Side-chain replacements in an antibody Fv modelled against a thioredoxin

The target was thioredoxin from Cavenderia fasciculata, a member of a family of small redox proteins. The site covered the exposed Trp-Cys-Gly-Pro segment and neighbouring loops, which offered hydrophobic patches, backbone groups and several charges.

Target sequence: MSYIEPKSAQEFDSAIESALKNDPYVVIYYTATWCGPCRAIAPVFTKSSQDNTNVKFFKVDIDLTQESPRVATISSVPKFEFYKSGSKVSEFAGASAANLNKSVADLQA

Starting Fv: VH: QVQLQQSDAELVKPGASVKISCKASGYDFTYSFIHWVKQKPEQGLEWIGYIILENGDTKYNEKFKGKATLTADKSSSTAYMQLNSLTSEDSAVYFCKMLINDYWGQGTTLTVSS VL: DIVMTQSQKFMSTSLGNRVSVTCKASQNIGGYLAWFQQKPGQSPKTLIYSATNRKSGVPDRFTGSGSGTDFTLTINNVQSEDLAEYFCQQRLSETLTFGGGTKLEIK

Predicted structure:
């Protein structure tokens, strides 16, 4: 179990609130089952979550979590957000393995 | 605030082509999917396809391949749908839509009449 | 493609009644089903997401149920403003197919 996969908006809101208070590094990956580019980057995300055990990873299905305030602002997938000590330090959209790997490394630097 | 503004209603003759626009504003739409939906009273809603504004990548409902061509102008945040070889079956209201939070364009009525 | 079927095209009811709109998927879509309401002259709006969850601002009298292939939108205590067309949509695959719609009339 390398990432948290909320099944509802309420589950996501509760888990992310706790993570941002308690964990120094958090990554949020927004995805959808109908998203082709998401399928392409999913293995890279999974590998990253397994390789970086000091980072808390969230895989968030936007269709299951629509009413979450964080998901309400998402207009594209795949989308990645990077938090350090509760504050968002970077984000990007699109299926870039290079950007994902660099951003996770930079987060911990 | 996010807005999707579509071009005005069109009255065209059979055999012609038409290009419907959908201008997005109020957010950074670089990696946004713009979906297109056809609505006829007796057939309900039909998904046509999507385009990703950043790179122009498209996916089409097989039924609409050859009928619809989706393009985008990234610099103006505008998606376009061209409909070719128009017939009376193409008379409908066409919507552009973003995926989340019910962001729909206002619809563009296309009437194909001889 | 996943075909979505709404077998009733029209329904009539009276104020205060309970109605159920049904939707059937041609294959298992789990809970990846949305219900839309479209009032005359308006764009559609989401009522229910993930088969059972109401969108914020949607009255409690709207209830979604079902999973897999068979789905129901139930409207309890029907109000005059519920005059609309109701559509289901699968959100599992890229084709994002819709049901044919059910028009609700209120007498």
């Amino acid at each position: 179990m390398s990432y948290i996969e909320p099944k509802s908006a309420q589950e996501f809101d509760s888990a992310i609130e706790s993570a941002l208070k308690n964990d120094p590094y958090v990554v949020i990956y927004y995805t959808a089952t109908w998203c082709g580019p998401c399928r392409a980057i999913a293995p890279v995300f999974t590998k990253s979550s397994q390789d970086n055990t000091n980072v808390k990873f969230f895989k968030v299905d936007i269709d299951l979590t629509q009413e979450s305030p964080r998901v309400a602002t998402i207009s594209s997938v795949p989308k990645f957000e990077f938090y350090k000590s509760g504050s968002k330090v970077s984000e990007f959209a699109g299926a870039s393995a290079a950007n994902l790997n660099k951003s996770v490394a930079d987060l911990q630097a | 605030q996010v807005q999707l503004q579509q071009s005005d209603a069109e009255l065209v003759k059979p055999g012609a082509s038409v290009k419907i626009s959908c201008k997005a504003s109020g957010y950074d739409f670089t990696y946004s999917f713009i979906h297109w939906v056809k609505q006829k009273p007796e057939q309900g809603l039909e998904w046509i396809g999507y385009i990703i504004l950043e790179n122009g990548d498209t996916k089409y409902n097989e039924k609409f391949k050859g009928k619809a061509t989706l393009t985008a102008d990234k610099s103006s945040s505008t998606a376009y749908m061209q409909l070719n070889s128009l017939t009376s079956e193409d008379s409908a209201v066409y919507f552009c839509k973003m995926l989340i939070n019910d962001y729909w364009g206002q619809g563009t009525t296309l009437t194909v009449s001889s | 493609d996943i075909v979505m079927t709404q077998s009733q095209k029209f329904m009539s009811t009276s104020l205060g009644n309970r109605v159920s709109v049904t939707c059937k998927a041609s294959q298992n879509i789990g809970g990846y089903l949305a219900w839309f309401q479209q009032k005359p002259g308006q764009s559609p709006k989401t009522l229910i997401y993930s088969a059972t969850n109401r969108k914020s601002g949607v009255p409690d009298r709207f209830t979604g149920s079902g999973s897999g292939t068979d789905f129901t939108l139930t409207i309890n205590n029907v109000q005059s403003e519920d005059l609309a067309e109701y559509f289901c949509q699968q959100r599992l695959s890229e084709t994002l197919t819709f049901g044919g719609g059910t028009k609700l009339e209120i007498k």

All structures and outcomes here were computed, and none was tested experimentally. Residues marked HC or LC belong to the antibody's heavy or light chain, and unmarked ones to the target. Numbering is sequential along each chain. Each mutant was compared with the parent, meaning the best design up to that point.

LC R54Y/S93Y left predicted binding about the same, and the starting Fv remained the parent. LC Arg54 in CDR-L2 had only grazed Glu67, and its replacement made no lasting contact. At LC position 93 in CDR-L3, tyrosine brushed Trp34 as serine had. Both positions seemed too peripheral to use an aromatic ring.

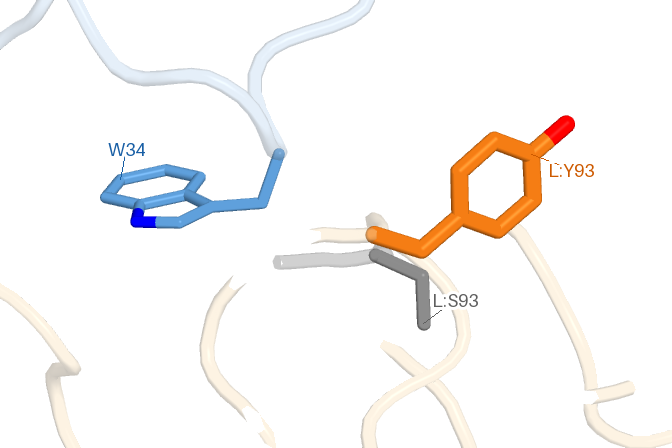
LC S93Y beside Trp34, with the old side chain in gray, the new one in orange and target residues in blue. The close-ups each come from a single predicted structure, whose polar contacts are dashed; some don't hold up in repeat predictions, and the text doesn't count them.

HC F33V was predicted to destabilize the complex and was dropped. HC Phe33 in CDR-H1 had rested against Trp34, Pro37 and Val77. Valine instead touched Ser76 and made a backbone hydrogen bond with Ser75, which apparently did not repay the loss of a broad ring on that hydrophobic patch.

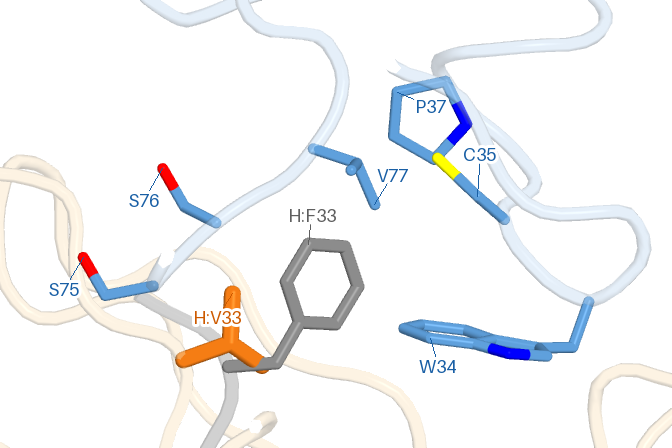
HC F33V with Trp34, Cys35, Pro37, Ser75, Ser76 and Val77.

HC Y31F/I100L made no appreciable difference to predicted binding and was not kept. Phenylalanine at HC position 31 covered Ala93 and Gly94 as tyrosine had, suggesting that the hydroxyl was dispensable. In CDR-H3, HC Leu100 inherited the isoleucine's contacts with Ile62 and Ile74.

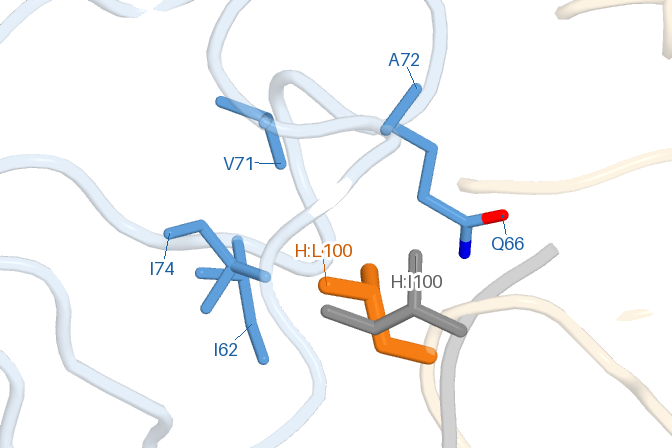
HC I100L with Ile62, Gln66, Val71, Ala72 and Ile74.

With HC S32D/I52W, predicted stability again hardly moved, so the parent stayed. HC Asp32 was as loosely associated with Ser75 and Ser76 as the serine had been. In CDR-H2, HC Trp52 pressed against Pro37, which isoleucine had merely skimmed. Losses elsewhere, including the salt bridge from LC Lys55 to Glu67, may have offset that gain.

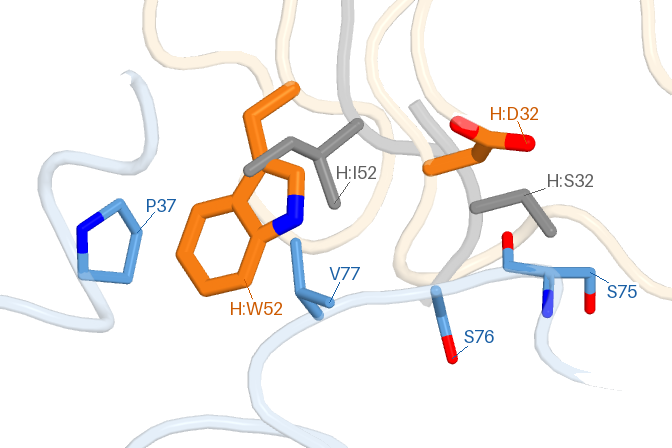
HC S32D/I52W with Pro37, Ser75, Ser76 and Val77.

HC L99V was predicted to stabilize the complex and became the parent. Both leucine and valine at this CDR-H3 position lay against Trp34, while the LC Lys55 salt bridge and the packing of LC Arg91 on Asp63 were lost. The contacts therefore did not explain the gain, though a shorter side chain may have fitted the indole ring more comfortably.

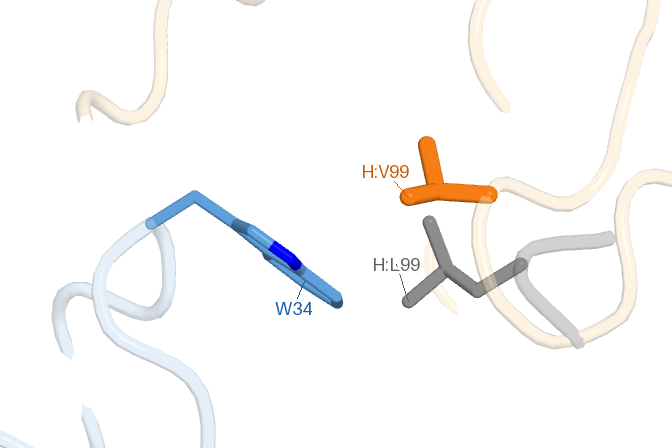
HC L99V beside Trp34.

HC Y31R was predicted to bind about as well as this new parent and was set aside. Arginine kept the tyrosine's contact with Ala93 but not with Gly94, and HC Met98 came away from Ser75. The arginine's aliphatic stem could perhaps stand in for part of the ring.

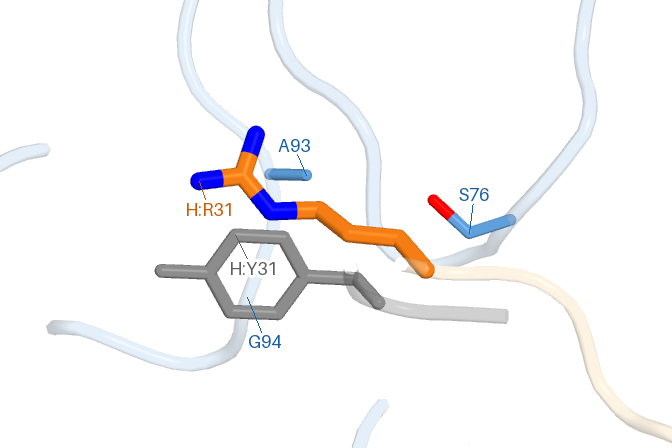
HC Y31R with Ser76, Ala93 and Gly94.

LC S93T was also predicted to be neutral and was not retained. Threonine, like serine and tyrosine, made only glancing contact with Trp34, so its extra methyl group probably had little to bury.

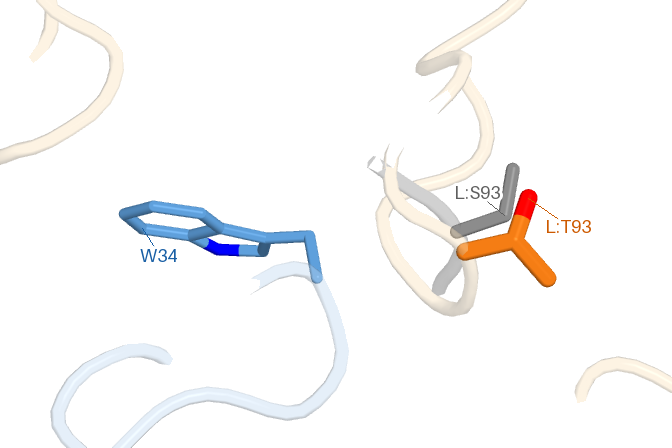
LC S93T beside Trp34.

The LC E94Y mutant was predicted to bind more weakly and was discarded. LC Glu94 in CDR-L3 had packed against Trp34 and formed a salt bridge with Arg39. Tyrosine preserved the packing but offered no negative charge, a likely reason for the decline. LC Leu96 also lost touch with Trp34, and HC Asn101 its hydrogen bond to the Ile74 backbone.

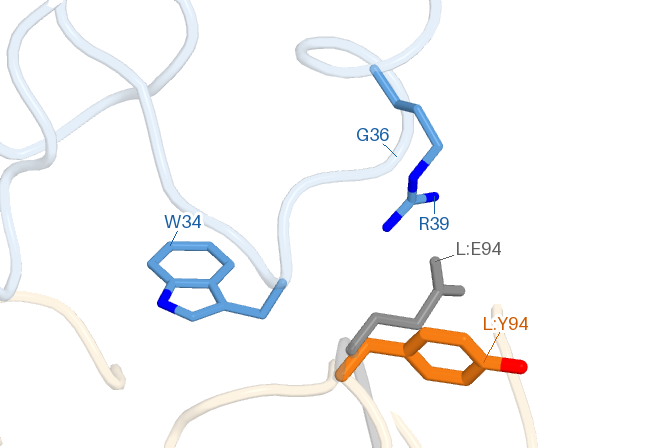
LC E94Y with Trp34, Gly36 and Arg39.

HC T30S/I100V was predicted to bind more tightly, and both replacements were carried forward. HC Thr30 had made no persistent contact, whereas the backbone of HC Ser30 hydrogen-bonded to Ser76. HC Ile100 had touched Trp34, Ile62 and Ser75 through Val77 in this parent; valine gave up Ser76 and Val77 and gained Ile74. HC Ile52 also settled onto Pro37, and LC Arg91 back onto Asp63. Smaller side chains may have let the loops seat better, but neither replacement was tested alone.

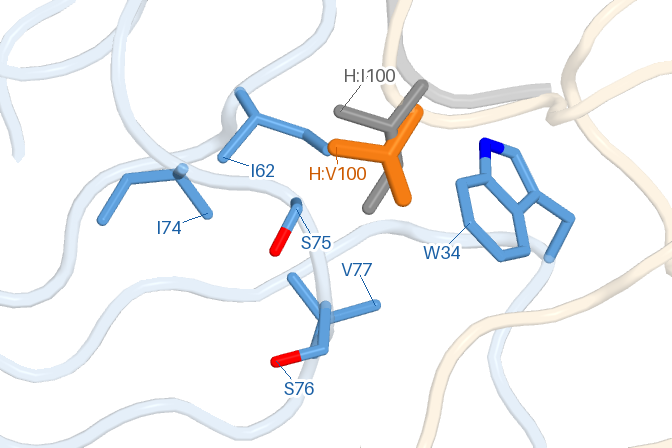
HC I100V with Trp34, Ile62, Ile74, Ser75, Ser76 and Val77.

For LC E94D/L96V, the prediction was a less stable complex, and the parent was kept. LC Asp94 still touched Trp34 and paired with Arg39, but lacked the hydrogen bond that glutamate made to the Gly36 backbone in this parent. LC Val96 no longer reached Trp34 as leucine had, and CDR-H1 contacts rearranged. Either shortening could have been responsible, and retaining the charge was evidently not enough.

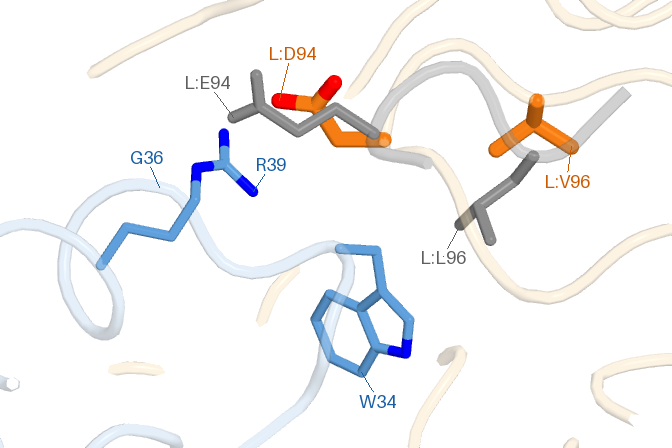
LC E94D/L96V with Trp34, Gly36 and Arg39.

LC E94T was predicted to destabilize the complex severely and was rejected. Threonine stayed against Trp34 but lost both the Arg39 salt bridge and the Gly36 hydrogen bond. Together with the tyrosine and aspartate mutants, this suggested that the position needed a carboxylate, probably with glutamate's reach.

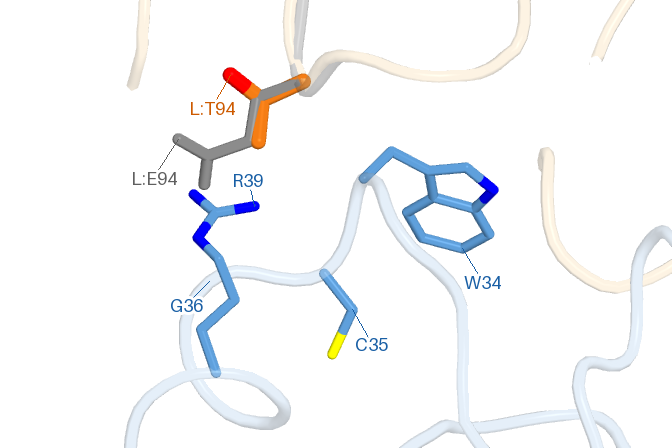
LC E94T with Trp34, Cys35, Gly36 and Arg39.

HC V99W gave much weaker predicted binding and was not pursued. Tryptophan contacted Trp34 as valine had, and HC Asn101 gained a hydrogen bond to the Ala72 backbone, but HC Ile52 left Pro37 and LC Arg91 stopped packing on Asp63. Valine ranking above both leucine and tryptophan suggested a tight space where bulk disturbed the surrounding fit.

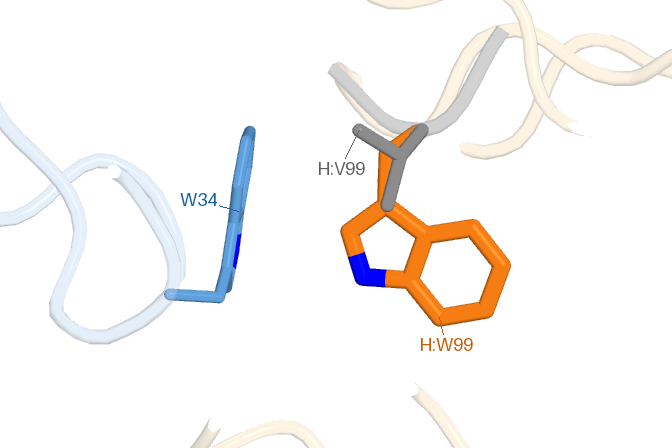
HC V99W beside Trp34.

HC Y31G/LC Y32F was predicted to bind far more weakly, leaving the parent in place. Glycine removed the HC ring that had covered Ala93 and Gly94. In CDR-L1, LC Tyr32 had lain across Thr33, Asp61, Asp63 and Leu64 and hydrogen-bonded to Asp61; phenylalanine kept only Thr33 and Leu64. The hydroxyl plausibly suited this acidic patch, but its loss could not be separated from the HC change.

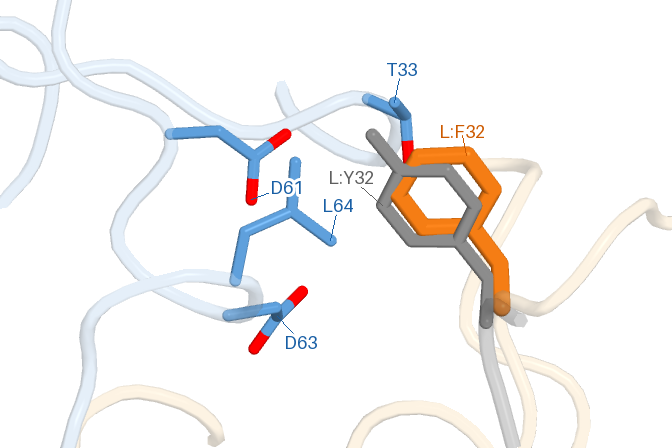
LC Y32F with Thr33, Asp61, Asp63 and Leu64.

HC F29L/V100T was predicted to stabilize the complex and took over as the parent. HC Leu29 lightly touched Ser75 and Ser76, where phenylalanine had made no stable contact. HC Thr100 kept valine's packing on Trp34, Ile62 and Ser75, and hydrogen-bonded to the backbone of Ile74 instead of packing against that residue. Threonine has nearly valine's shape, with a hydroxyl that can satisfy a backbone group. CDR-H1 also gained hydrogen bonds, from HC Tyr27 to Glu91 and from the HC Asp28 backbone to Ser76, so either replacement could have contributed.

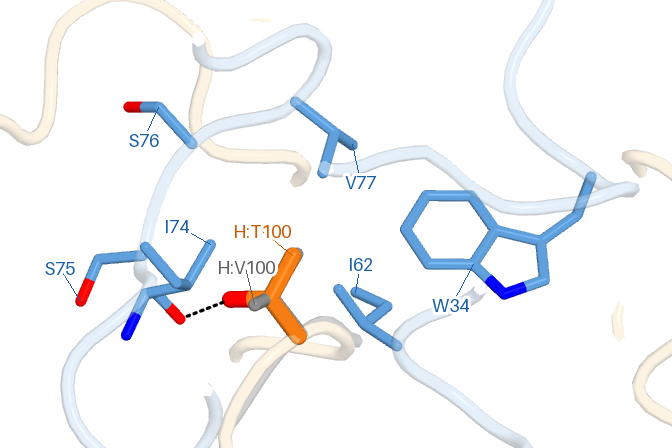
HC V100T with Trp34, Ile62, Ile74, Ser75, Ser76 and Val77.

Weaker binding was predicted for HC T100D, which was dropped. Aspartate still touched Trp34 and Ser75, but lost Ile62 and traded the hydrogen bond to Ile74 for one to the Ser76 backbone. This partly hydrophobic pocket had accepted several uncharged side chains, and burying a charge there was probably costly.

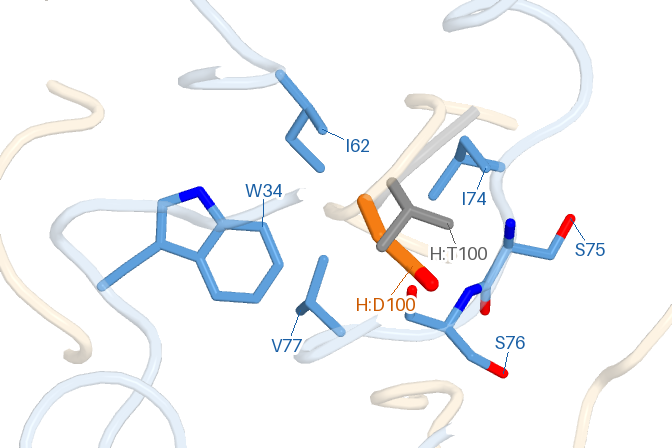
HC T100D with Trp34, Ile62, Ile74, Ser75, Ser76 and Val77.

HC L29F/LC Y32G was predicted to destabilize the complex sharply and was not adopted. The restored HC Phe29 packed against Ser75, but HC Tyr27 lost Glu91 and the HC Asp28 backbone switched from Ser76 to Ser75. LC Gly32 kept none of the tyrosine's contacts, including the Asp61 hydrogen bond. That vacancy was a plausible cause, although the HC reversion may have shared the blame.

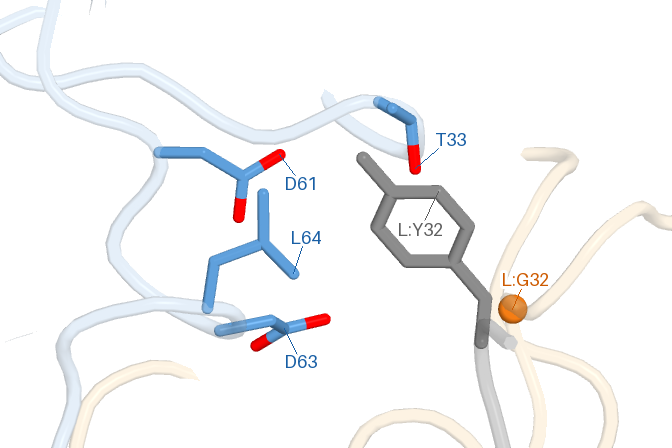
LC Y32G with Thr33, Asp61, Asp63 and Leu64.

HC S32A left predicted stability essentially unchanged and was not kept. In this parent, HC Ser32 hydrogen-bonded to the Ser75 backbone. Alanine instead bonded to Ser76 through its own backbone, while HC Ser30 lost its bond to that residue. The loop seemed able to exchange such bonds at little cost.

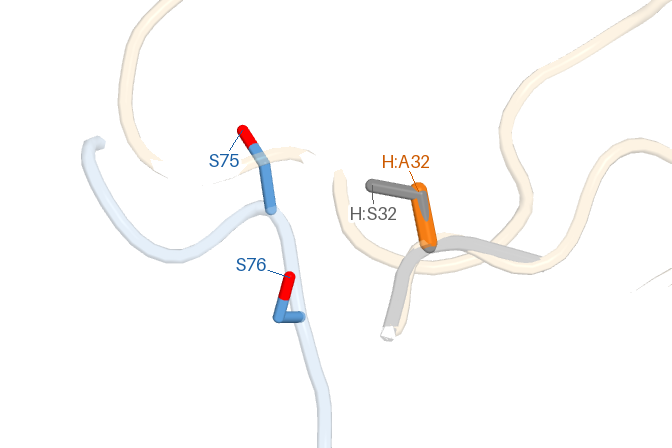
HC S32A with Ser75 and Ser76.

HC N101P/LC G31V was predicted to bind about as tightly as the parent, which stayed. HC Asn101 in CDR-H3 had hydrogen-bonded to Ser75 and the backbones of Ala72 and Ile74, whereas proline only packed against Ser75. LC Val31 grazed Leu64, where glycine had made no regular contact. Packing was also lost at HC Thr100, LC Arg91 and LC Leu96, so the contacts did not account for the neutral result.

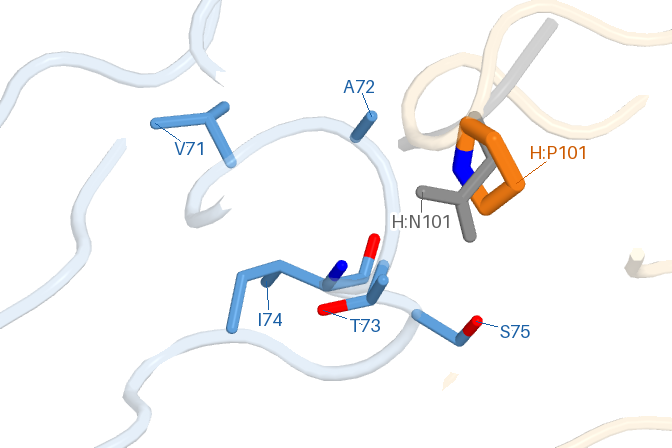
HC N101P with Val71, Ala72, Thr73, Ile74 and Ser75.

The best design overall carried HC F29L/T30S/L99V/I100T with an unchanged LC. It was predicted to bind far more tightly than the starting Fv, with a confidently modelled interface.

Final Fv: VH: QVQLQQSDAELVKPGASVKISCKASGYDLSYSFIHWVKQKPEQGLEWIGYIILENGDTKYNEKFKGKATLTADKSSSTAYMQLNSLTSEDSAVYFCKMVTNDYWGQGTTLTVSS VL: DIVMTQSQKFMSTSLGNRVSVTCKASQNIGGYLAWFQQKPGQSPKTLIYSATNRKSGVPDRFTGSGSGTDFTLTINNVQSEDLAEYFCQQRLSETLTFGGGTKLEIK

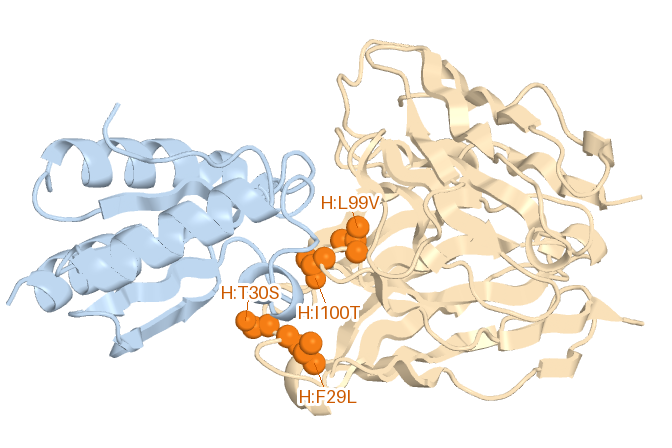
The final complex, with the target in pale blue, the Fv in pale orange and side chains that differ from the start as orange spheres.

For this target, the predictions favored surrounding Trp34 with an aromatic ring at HC position 33, a compact valine at HC position 99 and a small, uncharged residue at HC position 100, where threonine could also reach the Ile74 backbone. Glutamate was preferred at LC position 94, although its Arg39 salt bridge was absent from the final model, leaving that explanation tentative. Paired replacements supported, less directly, keeping LC Tyr32 over the Asp61 patch, LC Leu96 against Trp34 and a substantial side chain at HC position 31. HC Leu29 and HC Ser30 accompanied predicted gains and closer CDR-H1 contact around Ser76, while LC position 93 and HC position 32 tolerated what was tried.

The predictions argued against bulk at HC position 99, a negative charge at HC position 100, shrinking HC Phe33, removing the acid at LC position 94 and, with less certainty, replacing either CDR1 tyrosine at HC position 31 or LC position 32 with glycine.